# Substitutions in a minibinder designed against an iron complex transport protein

The target is the iron complex transport system substrate-binding protein from Sphingobacterium.

Target sequence: MEEFNFYTNLYKEKLQNAPHEAEYLDEEINILIHKLKFIPQEQRPTVLIVEQRSGFEPIYNDQLLDSVQIAGGSLLQEKFDNPSTLLIVQDNERLYGELSVLLEDDLLARTNAVLANQVYIIQKNDLGLNKEDFLEDVEICAEILQPKYFIYGHQGKDWVKFDLA

Starting minibinder sequence: DVVFEATDAEELREEMEEYFEEVAELPDRASRRERLRAIIRELIEAFKKLPMTRKEALSFLSLFGRQYDRLLS

All structures and outcomes described here come from computation, and none has been measured experimentally.

(1) L to F at position 58, in the binder's third helix, appears highly beneficial to predicted binding. The leucine rests against target S100 and L164, and the phenylalanine keeps both while also reaching L99 and F162. The larger ring probably fills a hydrophobic patch that leucine only partly covers. This mutant replaces the starting design as the reference, the best design so far.

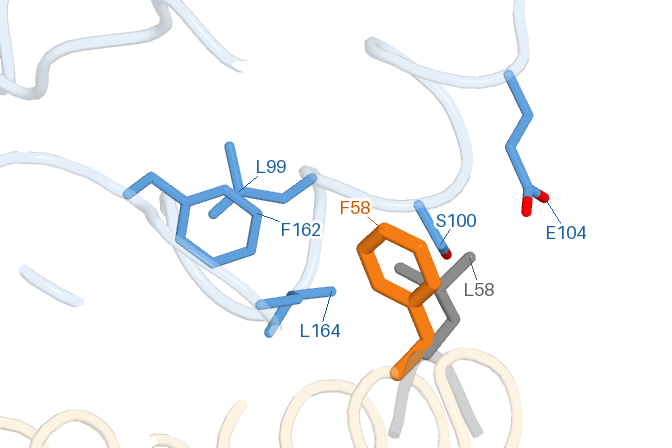
L to F at binder position 58 beside target L99, S100, F162 and L164, with the old side chain in gray, the new one in orange and target residues in blue. Each close-up shows one of several predicted models, with close polar atoms joined by dashes; a bond that most other predictions lack is treated as absent in the text.

(2) When F to Q at position 58 and Y to N at position 68 are applied, contact with the target is expected to weaken sharply. The mutant cannot be placed on the target reliably. In the reference, F58 covers the hydrophobic patch and Y68, further along the same helix, lies against target N92, E93 and R94. Exchanging both rings for smaller amides plausibly removes too much buried surface, though the two effects cannot be separated. The reference stands.

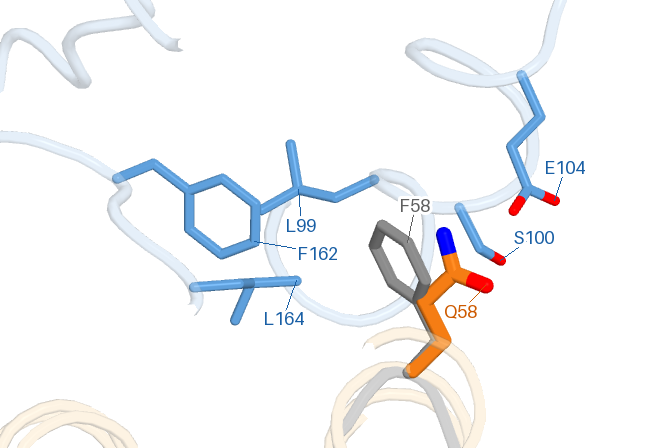
F to Q at position 58, overlaid on the reference pose, with target L99, S100, F162 and L164.

(3) Taken together, F to I at position 58 and Y to F at position 68 strongly disfavor binding in the prediction. I58 meets target S100 and L103 but not L99, F162 or L164, while F68 keeps E93 and R94 and loses N92. Binder F64 gains contact with target Y96, but A57 leaves target L164 and the backbone of G65 loses its hydrogen bond to target R94. The short, branched isoleucine may be unable to span the patch, although the missing tyrosine hydroxyl could also matter. Neither substitution is kept.

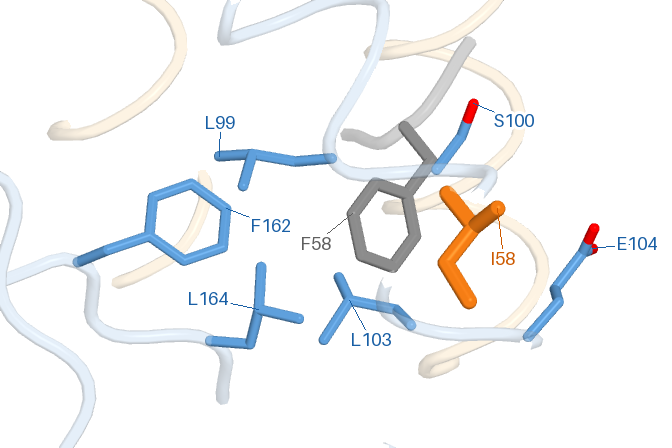
F to I at position 58, with target L99, S100, L103, F162 and L164.

(4) L to F at position 61, in the third helix, appears highly detrimental to predicted binding. L61 sits against the rings of target Y96 and F162, and F61 retains both and adds L164. The contacts do not explain the loss, but a rigid ring may fit this site less comfortably than leucine. The reference keeps L61.

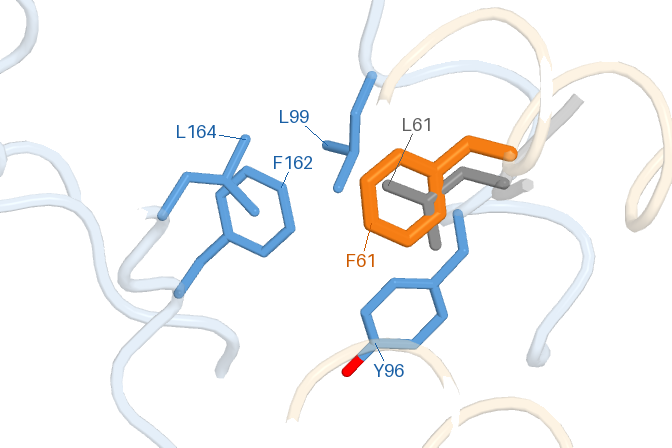
L to F at position 61, with target Y96, L99, F162 and L164.

(5) When S to N at position 62 is applied, predicted binding remains essentially unchanged. In the reference, this third-helix serine only grazes target S100, and the asparagine brushes G97 and S100. Neither polar side chain engages firmly in these models, which is consistent with the neutral result. The substitution is not adopted.

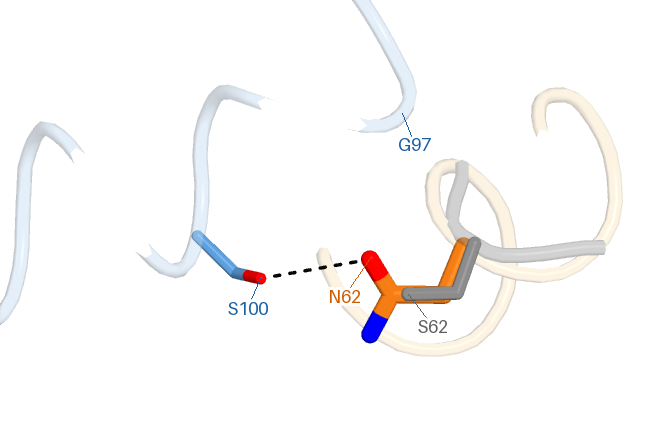
S to N at position 62, with target G97 and S100.

(6) As a pair, I to Y at position 44 and Y to L at position 68 are predicted to disfavor binding strongly. No dependable bound arrangement emerges. In the reference, I44 extends from the second helix to target Y96 and F162, and Y68 covers target N92, E93 and R94. Tyrosine may crowd the first site, or leucine may cover the second poorly. Both are discarded.

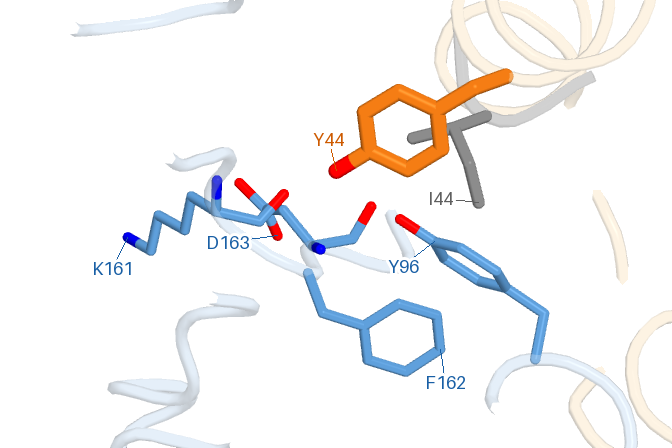
I to Y at position 44, overlaid on the reference pose, with target Y96, K161, F162 and D163.

(7) E to V at position 45, combined with S to N at position 62, appears beneficial to predicted binding. N62 donates or accepts a hydrogen bond at target S100, which the serine merely skims. Position 45, in the second helix, has no persistent target contact as either residue. Since N62 alone is neutral in mutant 5, V45 may act indirectly, perhaps by altering how the helices sit, but the contacts do not show how. This mutant becomes the reference, with both substitutions carried forward.

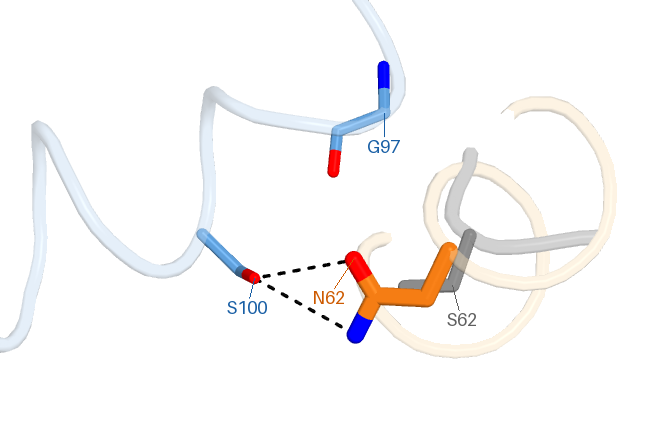
S to N at position 62 in mutant 7, with target G97 and S100.

(8) When A to E at position 57 and D to Y at position 69 are applied, contact with the target is expected to weaken greatly. The binder's position on the target becomes uncertain. In the reference, these third-helix residues occupy opposite ends of the interface, with A57 against target L164 and D69 in a salt bridge with target R94. The mutant puts a charge beside a hydrophobic residue and removes the charge that pairs with the arginine, and either could be costly. The reference is retained.

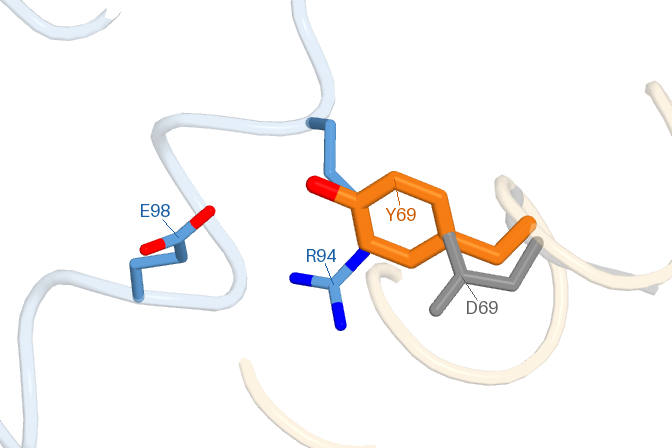
D to Y at position 69, overlaid on the reference pose, with target R94 and E98.

(9) Taken together, I to L at position 44 and K to Q at position 48 appear binding-neutral in the prediction. I44 contacts target Y96, and L44 reaches F162 as well. One turn along the second helix, Q48 forms a hydrogen bond to the backbone of target D163, a residue that K48 scarcely meets. These added contacts bring no clear advantage, and the pair is not kept.

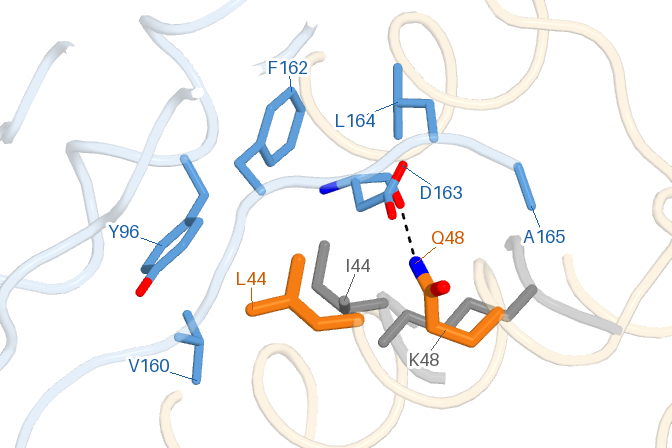
I to L at position 44 and K to Q at position 48, with target Y96, F162, D163 and L164.

(10) R to Q at position 54, together with F to W at position 58, appears highly detrimental to predicted binding. In the current reference, R54 of the third helix forms a salt bridge with target E104, whereas the uncharged Q54 lies against L164. W58 keeps target L99, S100, F162 and L164 but gives up the contacts F58 makes with L103 and E104. Both positions thus disengage from E104, which may account for the decline. The reference is unchanged.

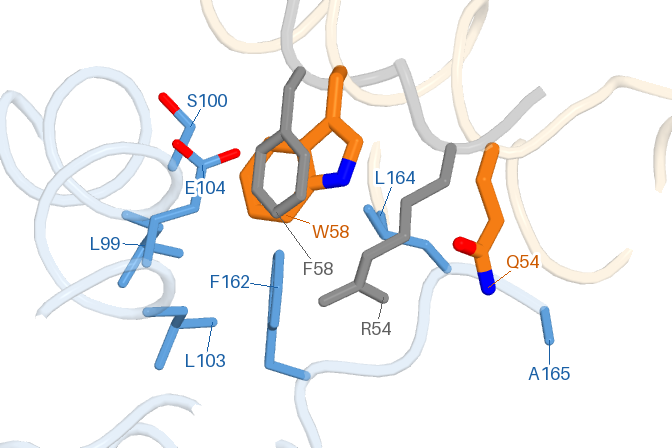
F to W at position 58 and R to Q at position 54, with target L99, S100, L103, E104, F162 and L164.

(11) When R to Y at position 54 and F to M at position 58 are applied, predicted binding weakens. Y54 trades the salt bridge with target E104 for contact with L164, and M58 retains target L99, S100, F162 and L164 while losing L103 and E104. The pattern resembles mutant 10 but the penalty is smaller, possibly because flexible methionine is easier to accommodate than tryptophan. Neither mutant separates the two positions, and R54 and F58 remain.

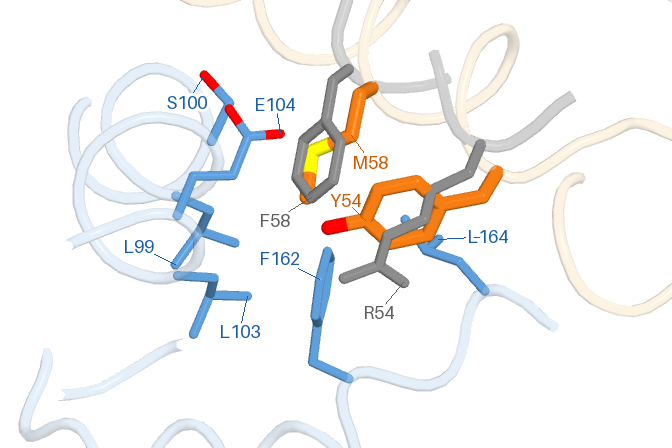
F to M at position 58 and R to Y at position 54, with target L99, S100, L103, E104, F162 and L164.

(12) Taken on its own, E to K at position 34 is predicted to be binding-neutral. Neither side chain at this second-helix position makes lasting contact with the target, which probably explains why reversing the charge matters so little. The reference keeps E34.

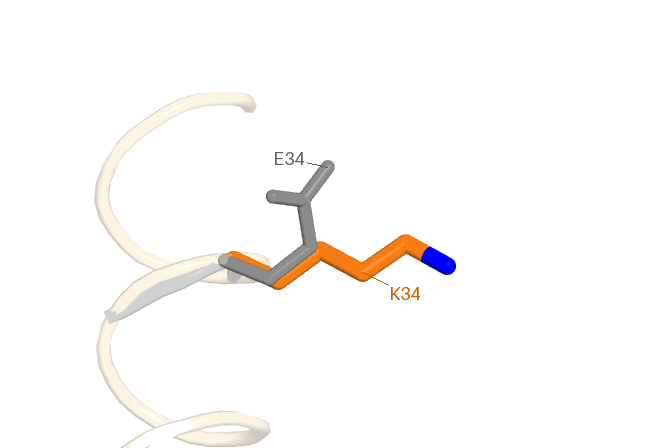
E to K at position 34, with no target residue near enough to be drawn.

(13) E to A at position 25 appears inconsequential for predicted binding. The position lies in the first helix, and neither glutamate nor alanine engages the target consistently, so there is no evident interaction to lose. The substitution is not carried forward.

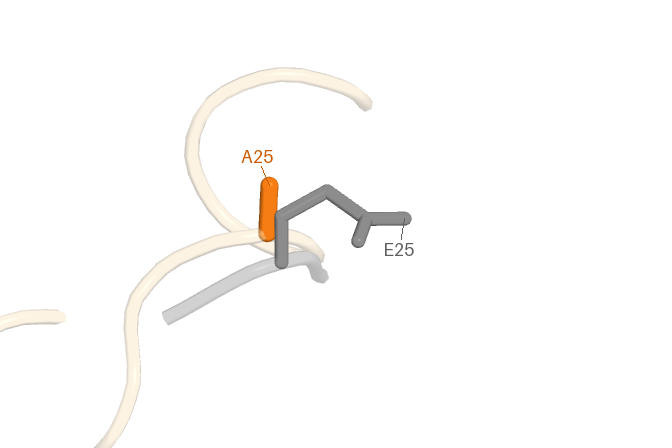
E to A at position 25, with no target residue within drawing range.

(14) When L to M at position 61 is applied, contact with the target is expected to weaken. M61 meets the same target residues as leucine, Y96 and F162, so the contacts alone offer no explanation. An unbranched, flexible chain may fit less snugly against the two rings. L61 stays.

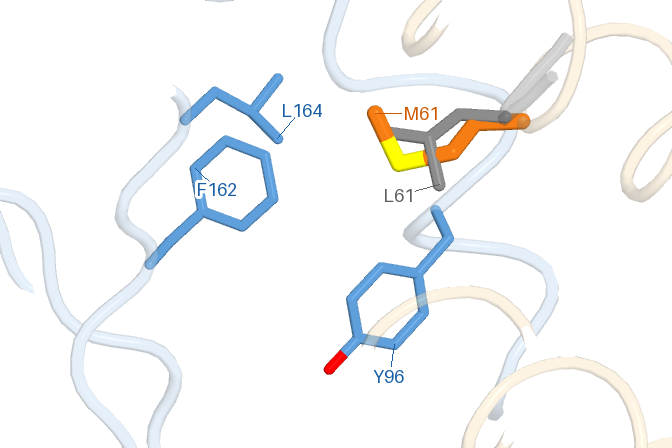
L to M at position 61, with target Y96, F162 and L164.

(15) By itself, F to E at position 64 strongly disfavors binding in the prediction. The mutant has no reliably modelled placement on the target. In the reference, F64 of the third helix lies against target E93, so the substitution removes a broad nonpolar surface and would bring two negative charges together. Repulsion is a likely contributor, and F64 is retained.

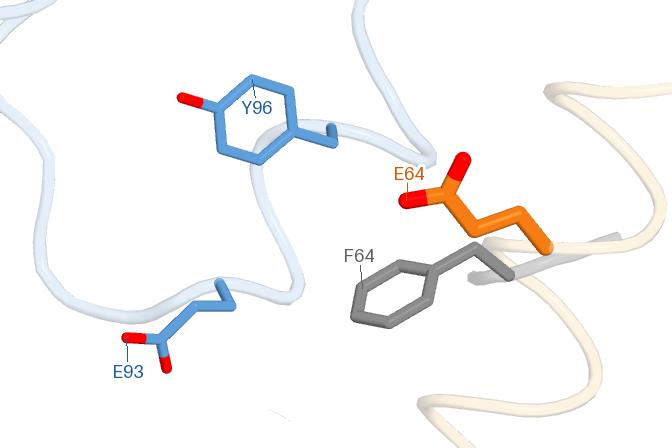
F to E at position 64, overlaid on the reference pose, with target E93 and Y96.

(16) L to Y at position 61 appears detrimental to predicted binding. Y61 still contacts target Y96 and F162, but binder F47 and A57 lose target L164, which R54 now meets. The ring may disturb the surrounding fit. Size alone is an insufficient explanation, since the slightly smaller phenylalanine incurs a larger penalty against its own reference in mutant 4. The substitution is discarded.

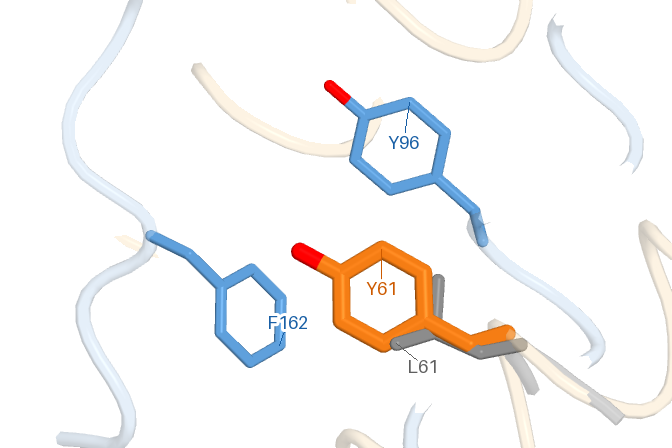
L to Y at position 61, with target Y96 and F162.

(17) When L to V at position 61 is applied, predicted binding weakens sharply. V61 keeps target Y96 and F162, yet its neighbors rearrange. Binder F47 gains target F162, A57 loses target L164, and R54 exchanges its salt bridge with target E104 for contact with L164. With smaller, larger and more flexible residues all faring worse, the site seems to favor the particular shape of leucine, which remains.

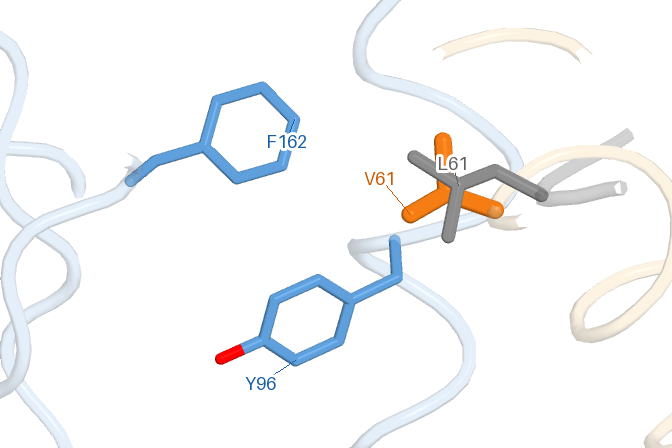
L to V at position 61, with target Y96 and F162.

(18) In combination, R to L at position 33 and L to F at position 61 are predicted to disfavor binding strongly. R33, in the second helix, forms a salt bridge with target E93, whereas L33 has no stable target contact. F61 again adds target L164 to Y96 and F162. Elsewhere, binder R54 and F58 lose target E104, and N62 loses its hydrogen bond to target S100. Because F61 alone is very unfavorable in mutant 4, the cost of removing R33 is unresolved. The reference stands.

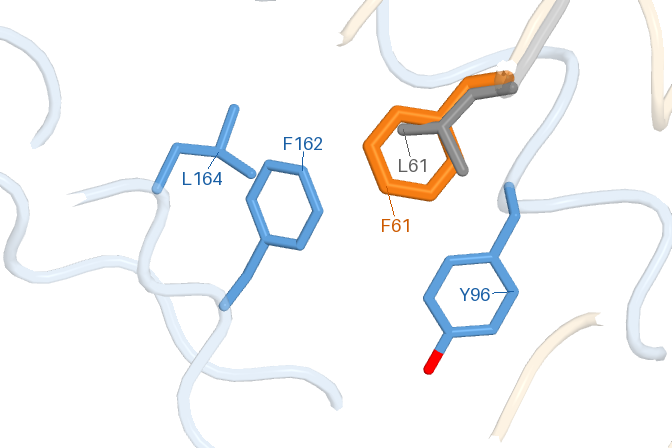
L to F at position 61 in mutant 18, with target Y96, F162 and L164.

(19) L to F at position 61, paired with F to L at position 64, appears highly detrimental to predicted binding. F61 keeps target Y96 and F162, but L64 fails to maintain the contact F64 makes with target E93. Binder R33 gains close side-chain contact with target E93 and R54 forms a hydrogen bond to target N117, while the G65 backbone loses its hydrogen bond to target R94. A smaller neighbor evidently does not compensate for F61, and neither substitution is kept.

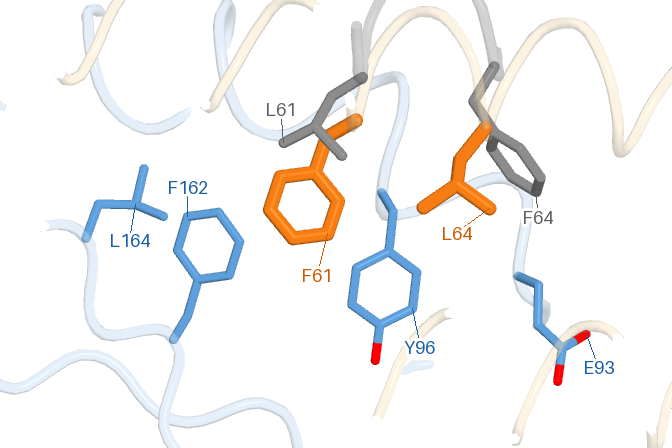
L to F at position 61 and F to L at position 64, with target E93, Y96, F162 and L164.

The best design overall is mutant 7, which carries E to V at position 45, L to F at position 58 and S to N at position 62. Its interface is modelled with confidence, and its predicted binding is far better than that of the starting design.

Final minibinder sequence: DVVFEATDAEELREEMEEYFEEVAELPDRASRRERLRAIIRELIVAFKKLPMTRKEAFSFLNLFGRQYDRLLS

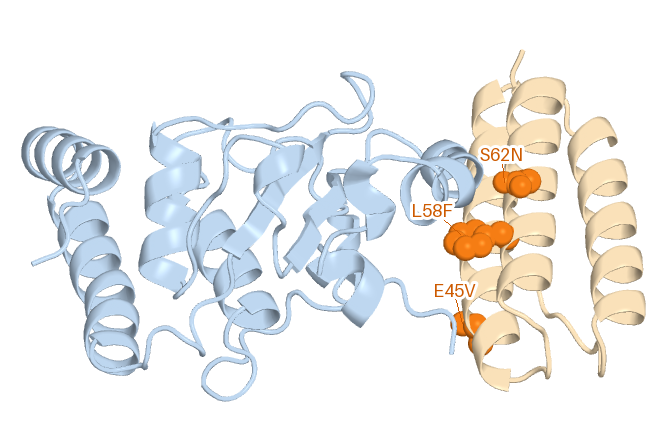
The whole final complex, with the target in pale blue, the binder in pale orange and the side chains that differ from the start as orange spheres.

The predictions favor a binder that covers the target's hydrophobic residues Y96, L99, L103, F162 and L164 with closely fitted side chains from its second and third helices. The clearest preferences are phenylalanine at binder position 58 and leucine at 61, supported by nonpolar I40, I44, F47 and A57. Around this core, the favored design pairs R33 and R37 with target E93, R54 with target E104, and D69 with target R94. It also lays the rings of F64 and Y68 against target E93, with Y68 extending to R94, and gains from N62 at target S100 when V45 is present.

The predictions argue against replacing L61 with F, Y, M or V, and against a negative charge at position 64. Mutants that replace F58 or Y68, or remove one of the salt bridges, also fare worse, although each carries a second substitution that may share the responsibility. The changes tried at positions 25 and 34, away from the target, make little difference, and additional contacts are no advantage in themselves.